Client: The target is a head-tail adaptor protein from Acidobacteriota, possibly just one domain of it. Its sequence is: MSEAKRKEREAEAEETRTIAGRRFRRQGGGAWVDTAYQPAQATVNVRRGSEQFRALVADTPELRSIANAFSGEVIVVWQGRAYRIR

My starting binder is this antibody Fv: VH: QVQLQQSGAEVMKPGASVKISCKGTGYTFTDHYIEWVKQRPGHGLERIGEIDAEYGIINYNEKFRGKATFTADKSSKTAYMQLSSLTSEDSAVYYCARTDPAHWAMDYWGQGTSVTVSS VL: DVLMTQTPLSLPVSLGDQASISCRSSQSLLDDDGKTYLEWYLQKPGQSPKLLIYKVSNRASGVPDRFSGSGSGTDFTLKISRVEAEDLGVYYCFQDMHDPYTFGGGTKLEIK

Structure prediction before any mutation:
Amino acid sequence: MSEAKRKEREAEAEETRTIAGRRFRRQGGGAWVDTAYQPAQATVNVRRGSEQFRALVADTPELRSIANAFSGEVIVVWQGRAYRIR
Amino acid sequence: QVQLQQSGAEVMKPGASVKISCKGTGYTFTDHYIEWVKQRPGHGLERIGEIDAEYGIINYNEKFRGKATFTADKSSKTAYMQLSSLTSEDSAVYYCARTDPAHWAMDYWGQGTSVTVSS
Amino acid sequence: DVLMTQTPLSLPVSLGDQASISCRSSQSLLDDDGKTYLEWYLQKPGQSPKLLIYKVSNRASGVPDRFSGSGSGTDFTLKISRVEAEDLGVYYCFQDMHDPYTFGGGTKLEIK
């Protein structure tokens, strides 16, 4: 097994990250999902750089940190709501 | 060649549920969102929500939470919307459309499914 | 919710006229990167809606260059330089910047 193939498998098998007290697991395709997310739980869609995003994170540095930690879509459960940051 | 084919018209009684299908062909189904849109005469177009065909992640307009339920089946390249507890206000044409996240626009639409709820 | 207000509600024209349709949003659709997710759709009689314009001013594939979109912030315009019979129908603006994503009320383009 090549070193590159071994590293790819290791990254996919157990890849999780903890940011601002929330744990995230990477799904296929590169999206990151809060481990507290329930299947079929509806999201609120929030675009990075929008007024809606700025309002959301204005008093919530944790969500700003989470949005900055991931370059693509991230699903975060915060105070009982699921946010899809895009 | 992109095509969204919806299931046929439905005539329903109040209180029933209905499930509308939307099959996507001519593109990679899991690369796009499926949007659902309602059109009643005199009310224009209303977006119901979306399903991410790859991950199954769902957004609803809160107005339709509890009314609409989305699912998708990657193997059949088909998205579904179920409408529950039907009333006359649910009588409408329902469209599916795909959204390409690269352009963020509903670039292809299904032909529409008419739902009529008899009072 | 972002309210999208279209004017006029009905726009009677003669073929060959220029037409201009306004869409105003109740909140700014401008993001930090200067991007705005504002689209225009045409629904011809008896048909599904079709995408005309995305991100304010980009024509969708196959859309004639007589269609143009412009605007920023809260004020957006669709122009048709020379109206043809195939352009008749109802025009909708749509914003997918702020959840919930919303359509305008529609503008019916019709022959005088």

Where does it sit on the target?

Consultant: The modelled site spans strands carrying Asn45, Arg47, Arg84 and Arg86, loops including Ala40 to Thr43 and Arg48 to Ser50, and a helix at Glu51 and Gln52. Those unprefixed residues are the target's; H: and L: mark the binder's heavy and light chains, each numbered sequentially. All structures here are predicted, and every verdict on binding is computed from them rather than measured. Each mutant is compared with the parent sequence, meaning the best design so far.

Client: What does H:Asp52Glu + L:Asp99Thr do?

Consultant: This mutant is predicted to bind far worse. In the parent sequence, H:Asp52 in CDR-H2 forms a salt bridge with Arg84, while L:Asp99 in CDR-L3 hydrogen-bonds to the backbone of Asn45. One change lengthens an acid and the other removes one, but the mutant cannot be placed reliably on the target, and neither can be singled out.

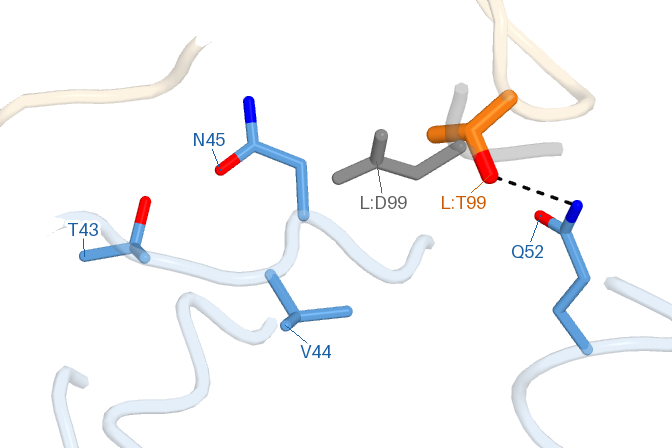
L:Asp99Thr near Thr43, Asn45 and Gln52, with the old side chain gray, the new one orange and target residues blue. Each close-up shows one of several predicted models, with close polar atoms joined by dashes; the discussion ignores those that don't recur across predictions.

Client: And H:Asp52Arg + L:Asp99Pro?

Consultant: That pair is expected to hurt badly, and the binding geometry is again uncertain. Arginine would put a positive charge beside Arg84. Proline lacks both the carboxylate and the backbone NH, and L:Asp99 uses its backbone to bond with Gln52. Either change could be responsible.

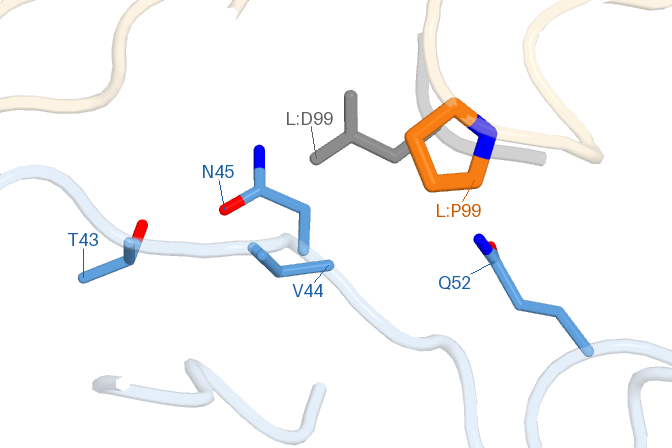
L:Asp99Pro laid onto the parent sequence's pose, near Asn45 and Gln52.

Client: How does H:Glu50Arg fare?

Consultant: It is predicted to be very harmful. H:Glu50, in CDR-H2, forms salt bridges with Arg84 and Arg86 and a hydrogen bond with Asn45. No dependable pose emerges for the mutant, but repulsion from those target arginines is the likely cause.

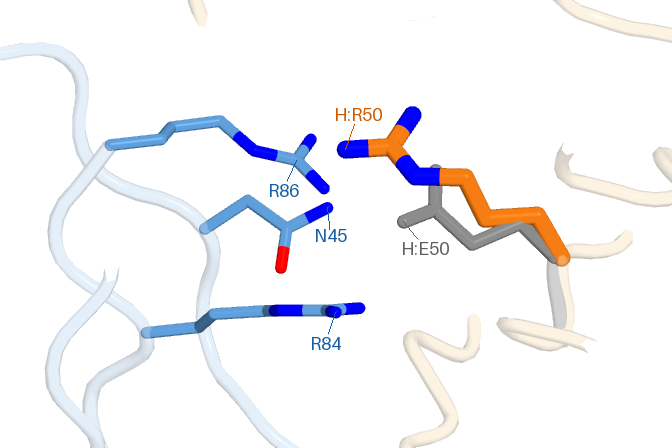
H:Glu50Arg laid onto the parent sequence's pose, with Asn45, Arg84 and Arg86.

Client: What about H:Asn59Gln?

Consultant: The mutant is predicted to bind worse. H:Asn59, in CDR-H2, hydrogen-bonds to the backbone of Thr43 and rests against Asn45. Glutamine touches both but loses the bond, probably because the extra methylene carries its amide too far. H:Tyr33 and H:Asp52 also lose contacts with Arg84, although the H:Ile57 backbone gains one.

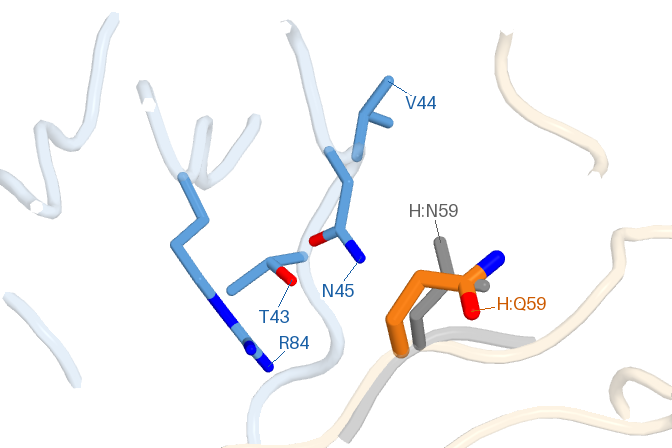
H:Asn59Gln beside Thr43, Asn45 and Arg84.

Client: What happens with H:Tyr33Phe?

Consultant: It is expected to hurt severely. In CDR-H1, H:Tyr33 lies against Arg84 and hydrogen-bonds to Glu73 and Arg86. Phenylalanine keeps the ring but drops the hydroxyl, and the complex is no longer modelled with confidence. I infer that this charged patch needs a hydrogen-bonding partner.

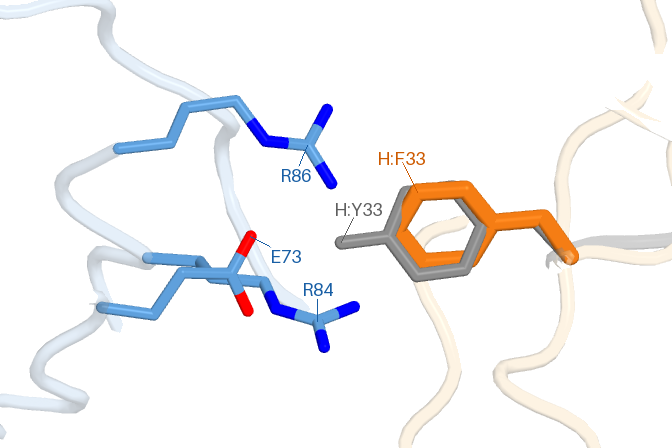
H:Tyr33Phe laid onto the parent sequence's pose, with Glu73, Arg84 and Arg86.

Client: And L:His98Glu?

Consultant: This change is predicted to be helpful. L:His98, in CDR-L3, simply leans on Glu51 and Gln52. Glutamate keeps that contact and adds hydrogen bonds to the backbone of both. Backbone NH groups at the start of a helix are good partners for a carboxylate, which may explain why an acid suits a spot beside Glu51. The mutant becomes the parent sequence.

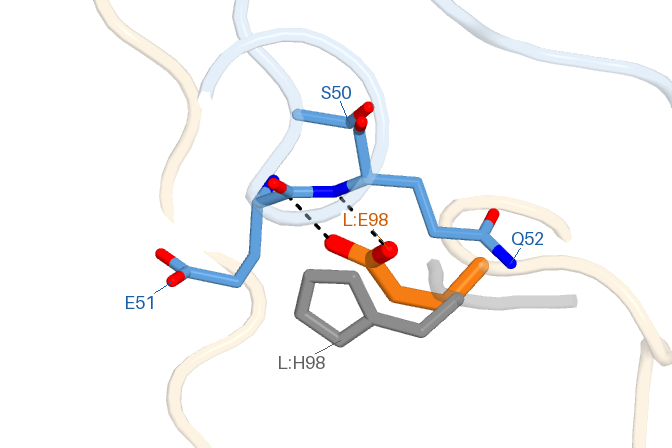
L:His98Glu with Ser50, Glu51 and Gln52.

Client: What does H:Asp52Gln + L:Tyr37Trp do?

Consultant: Together they are expected to help. H:Gln52 gives up the aspartate's salt bridge to Arg84 and makes no lasting target contact. In CDR-L1, L:Trp37 lies against Arg47 as the tyrosine did, offering a broader aromatic face to the positive charge. Nearby, L:Asp31 gains contact with Arg47, and L:Asp32 forms a backbone-to-backbone hydrogen bond with Arg48.

A closer light-chain fit may outweigh the heavy chain's losses, which include the H:Glu50 bridge to Arg86, but neither change is tested alone. Both join L:Glu98 in the parent sequence.

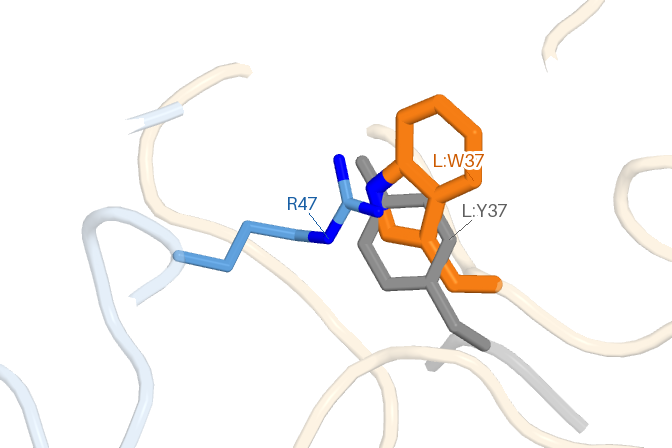
L:Tyr37Trp beside Arg47.

Client: How about L:Lys35Asp?

Consultant: It is predicted to be harmless, with no gain either. Neither residue at this CDR-L1 position stays in touch with the target, which presumably explains why reversing the charge matters so little. The parent sequence stands.

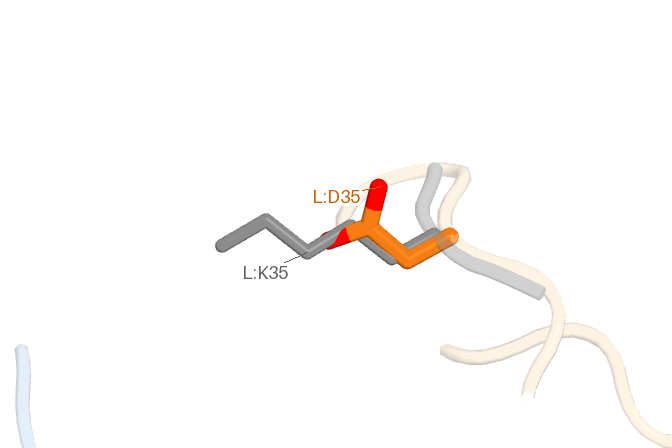
L:Lys35Asp, with no target residue near enough to draw.

Client: And L:Met97Leu?

Consultant: With leucine, the Fv is predicted to bind worse. L:Met97, in CDR-L3, lies along Arg47, Gly49 and Ser50, whereas leucine misses Gly49. L:Asp31 also lets go of Arg47, and L:Asp32 of Arg48, despite some new heavy-chain contacts. The slender, flexible methionine probably follows this target loop better than a branched side chain can.

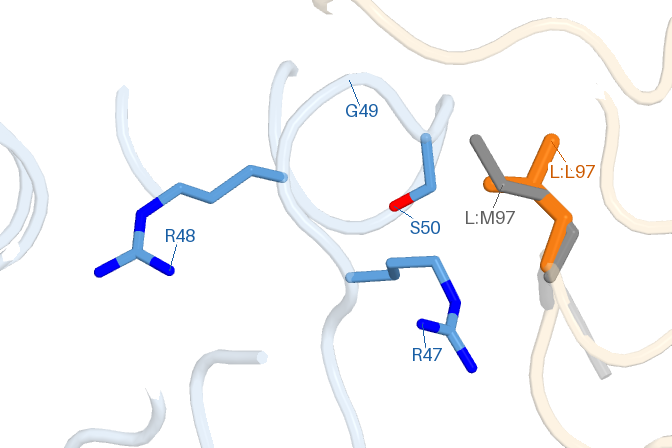
L:Met97Leu along the target stretch from Arg47 to Ser50.

Client: What does H:Ile58Val do?

Consultant: The predicted effect is neutral, so the isoleucine stays. This CDR-H2 residue hydrogen-bonds to Thr43 through its backbone, which valine does equally well. Valine also keeps the contact with Ala40 and touches Ala42. The main chain seems to do most of the work here.

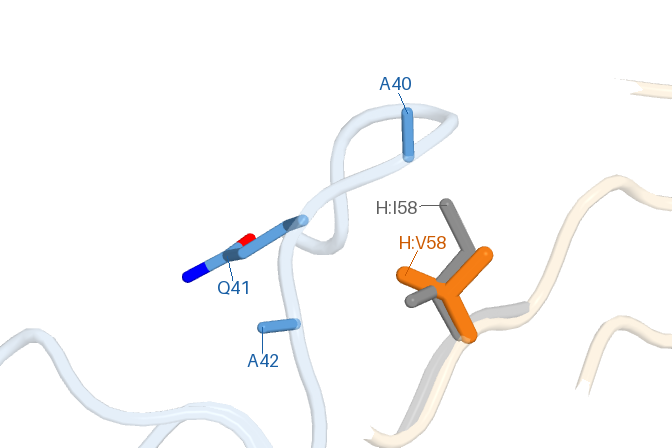
H:Ile58Val beside Ala40, Gln41 and Ala42.

Client: What about H:Gly56Glu + H:Trp104Tyr?

Consultant: The pair is expected neither to help nor to hurt. In CDR-H2, H:Glu56 keeps the glycine's backbone bond to Ala40, adds one to the target's Tyr37 and touches Pro39. In CDR-H3, both tryptophan and tyrosine only graze the target. Losses elsewhere, including the bonds from H:Tyr55 to Gly28 and L:Asp32 to Arg48, may offset the gains. Neither change is kept.

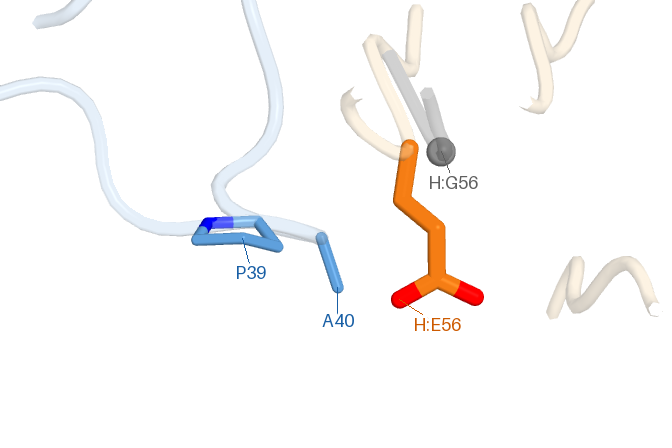
H:Gly56Glu near Pro39 and Ala40.

Client: How does L:Asp99Gly fare?

Consultant: It is predicted to be harmful. Glycine retains the backbone bond to Gln52 but loses the aspartate's packing and hydrogen bond at Asn45. L:Tyr101 shifts its bond to the Asn45 backbone and L:Asp96 gains a salt bridge with Arg86, evidently without making up the loss. The aspartate side chain appears valuable, which also fits the earlier threonine and proline mutants, though each carries another change.

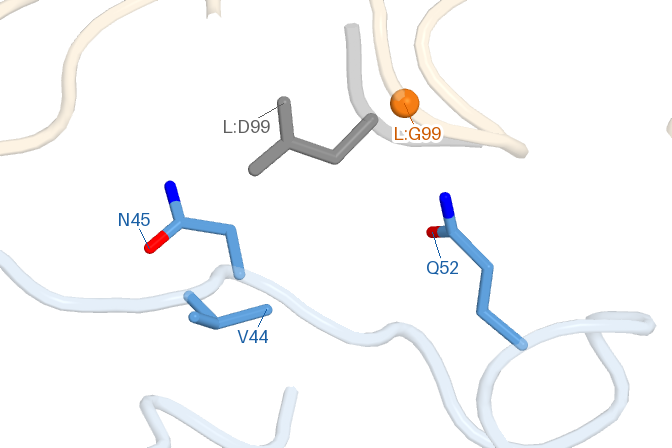
L:Asp99Gly with Val44, Asn45 and Gln52.

Client: And H:Ile58Val + L:Met97Leu?

Consultant: This combination is expected to hurt. H:Val58 keeps its backbone bonds to Thr43 and touches Ala42 instead of Ala40. L:Leu97 again misses Gly49, and CDR-L1 again loosens around Arg47 and Arg48. Since the valine alone is neutral and the leucine alone is unfavorable, the leucine is the likely cause.

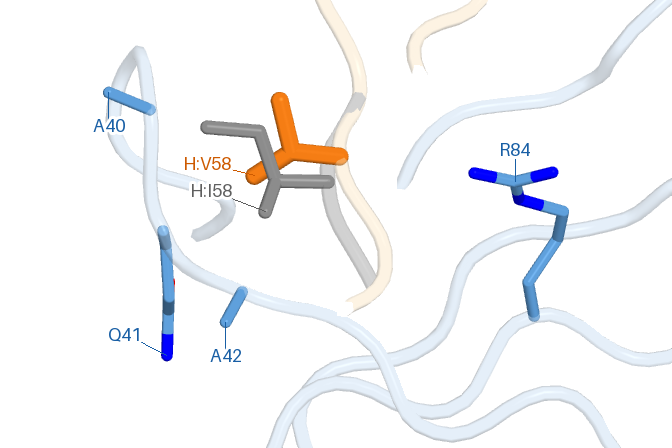
H:Ile58Val with Ala40, Gln41, Ala42 and Arg84.

Client: What happens with L:Val56Ala?

Consultant: Predicted binding is essentially unchanged. This CDR-L2 position has no regular contact with the target as either valine or alanine, so trimming it appears to cost nothing and add nothing. The valine remains.

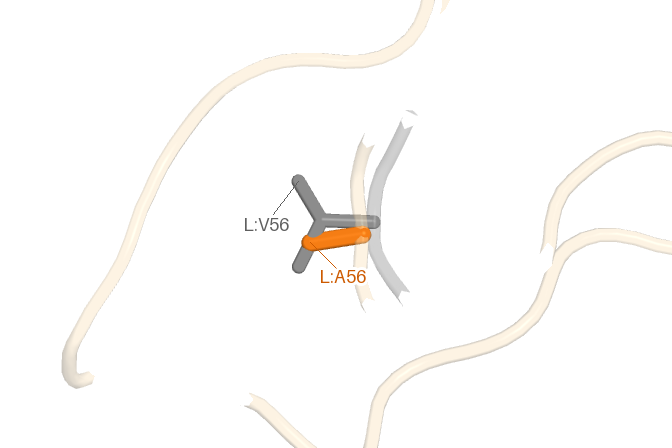
L:Val56Ala, with no target residue close enough to show.

Client: What about H:Tyr33Gln?

Consultant: Glutamine is predicted to be harmless, though not an improvement to carry forward. In the current parent sequence, H:Tyr33 both lies against Arg84 and hydrogen-bonds to it. Glutamine loses the packing but keeps the bond, and H:Glu50 regains its bridge to Arg86. Alongside the phenylalanine result, this suggests that a polar group matters more than the ring, although the two mutants have different parents.

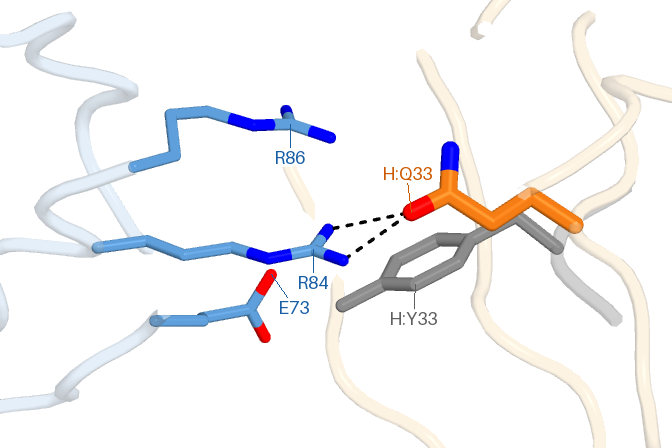
H:Tyr33Gln with Glu73, Arg84 and Arg86.

Client: And H:Gly56Glu + H:Thr99Gln?

Consultant: The mutant is predicted to bind about as well as the parent sequence, which stays. H:Glu56 again adds contacts with the target's Tyr37 and Pro39. In CDR-H3, H:Gln99 reaches Arg86 with a hydrogen bond, where threonine has no consistent partner. H:Tyr55 loses its bond to Gly28, but the contacts do not fully explain the lack of benefit.

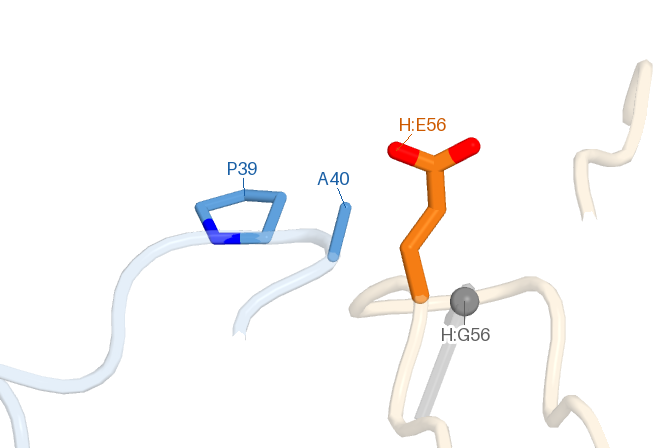
H:Gly56Glu beside Pro39 and Ala40.

Client: How about L:Gln27Tyr?

Consultant: It is expected to make no real difference and is not adopted. The CDR-L1 glutamine just brushes Glu51, while tyrosine settles against it. That extra contact lies at the rim of the interface and probably contributes little.

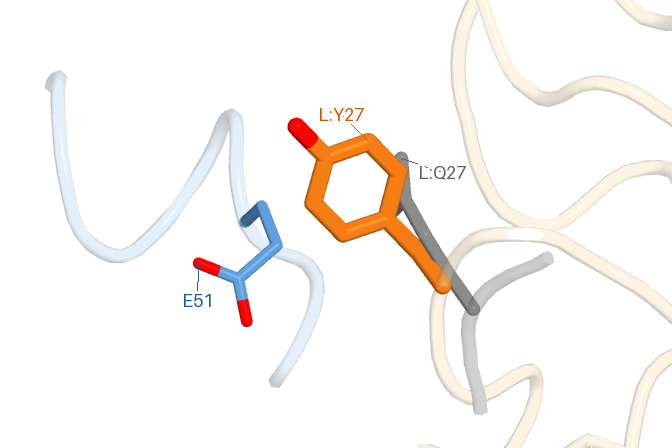
L:Gln27Tyr next to Glu51.

Client: What does H:Tyr55Ser do?

Consultant: The change is predicted to be harmless but brings no advantage. H:Tyr55, in CDR-H2, rests on the target's Gln27 and hydrogen-bonds to the Gly28 backbone; serine hardly reaches either. Elsewhere, H:Asn59 gains a bond to Asn45 and L:Asp31 loses contact with Arg47. The tyrosine stays, though its contacts look dispensable.

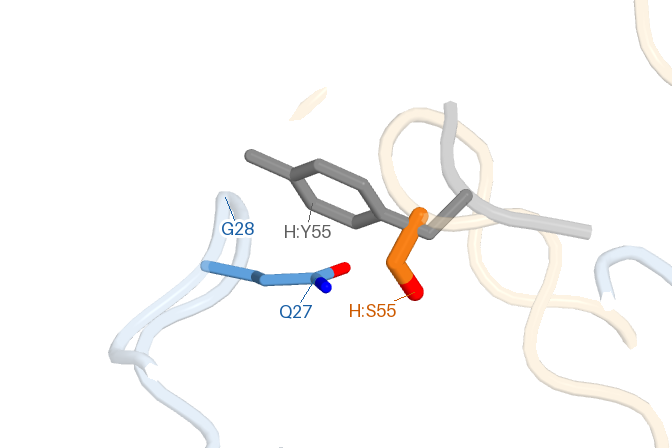
H:Tyr55Ser near the target's Gln27 and Gly28.

Client: Which design comes out best overall?

Consultant: The one carrying H:Asp52Gln + L:Tyr37Trp + L:His98Glu. It is predicted to bind far better than the starting Fv, and its interface is modelled with confidence. Its sequence is: VH: QVQLQQSGAEVMKPGASVKISCKGTGYTFTDHYIEWVKQRPGHGLERIGEIQAEYGIINYNEKFRGKATFTADKSSKTAYMQLSSLTSEDSAVYYCARTDPAHWAMDYWGQGTSVTVSS VL: DVLMTQTPLSLPVSLGDQASISCRSSQSLLDDDGKTWLEWYLQKPGQSPKLLIYKVSNRASGVPDRFSGSGSGTDFTLKISRVEAEDLGVYYCFQDMEDPYTFGGGTKLEIK

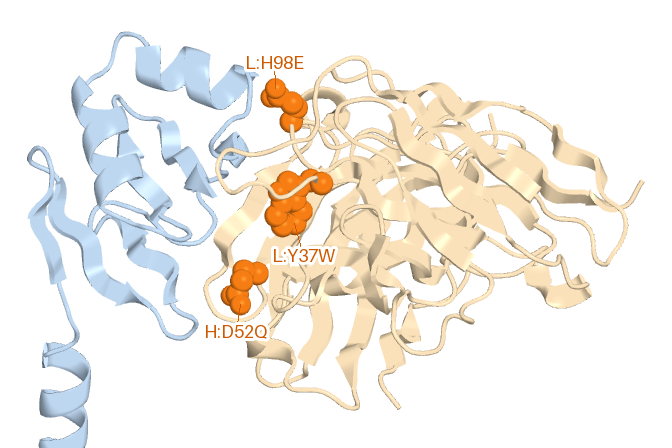
The whole final complex, with the target pale blue, the binder pale orange and the side chains that differ from the start as orange spheres.

Client: So what does this target want from a binder?

Consultant: The predictions favor acidic and polar partners around Asn45, Arg84 and Arg86: glutamate at H:50, and a hydrogen-bonding side chain, tyrosine or glutamine, at H:33. They also favor side chains that reach the target's backbone, namely H:Asn59 at Thr43, L:Asp99 at Asn45, and L:Glu98 at Glu51 and Gln52.

Around Arg47 and the loop that follows, they favor flexible L:Met97 and an aromatic residue at L:37, where tryptophan's advantage is seen only together with H:Gln52. L:Asp96 supplies a salt bridge to Arg47, although its importance is untested. H:58 seems to work through its backbone and accepts isoleucine or valine, while the changes at H:55, L:27, L:35 and L:56 matter little.

The predictions argue against arginine at H:50, phenylalanine at H:33, a longer amide at H:59, leucine at L:97 and stripping the side chain from L:99.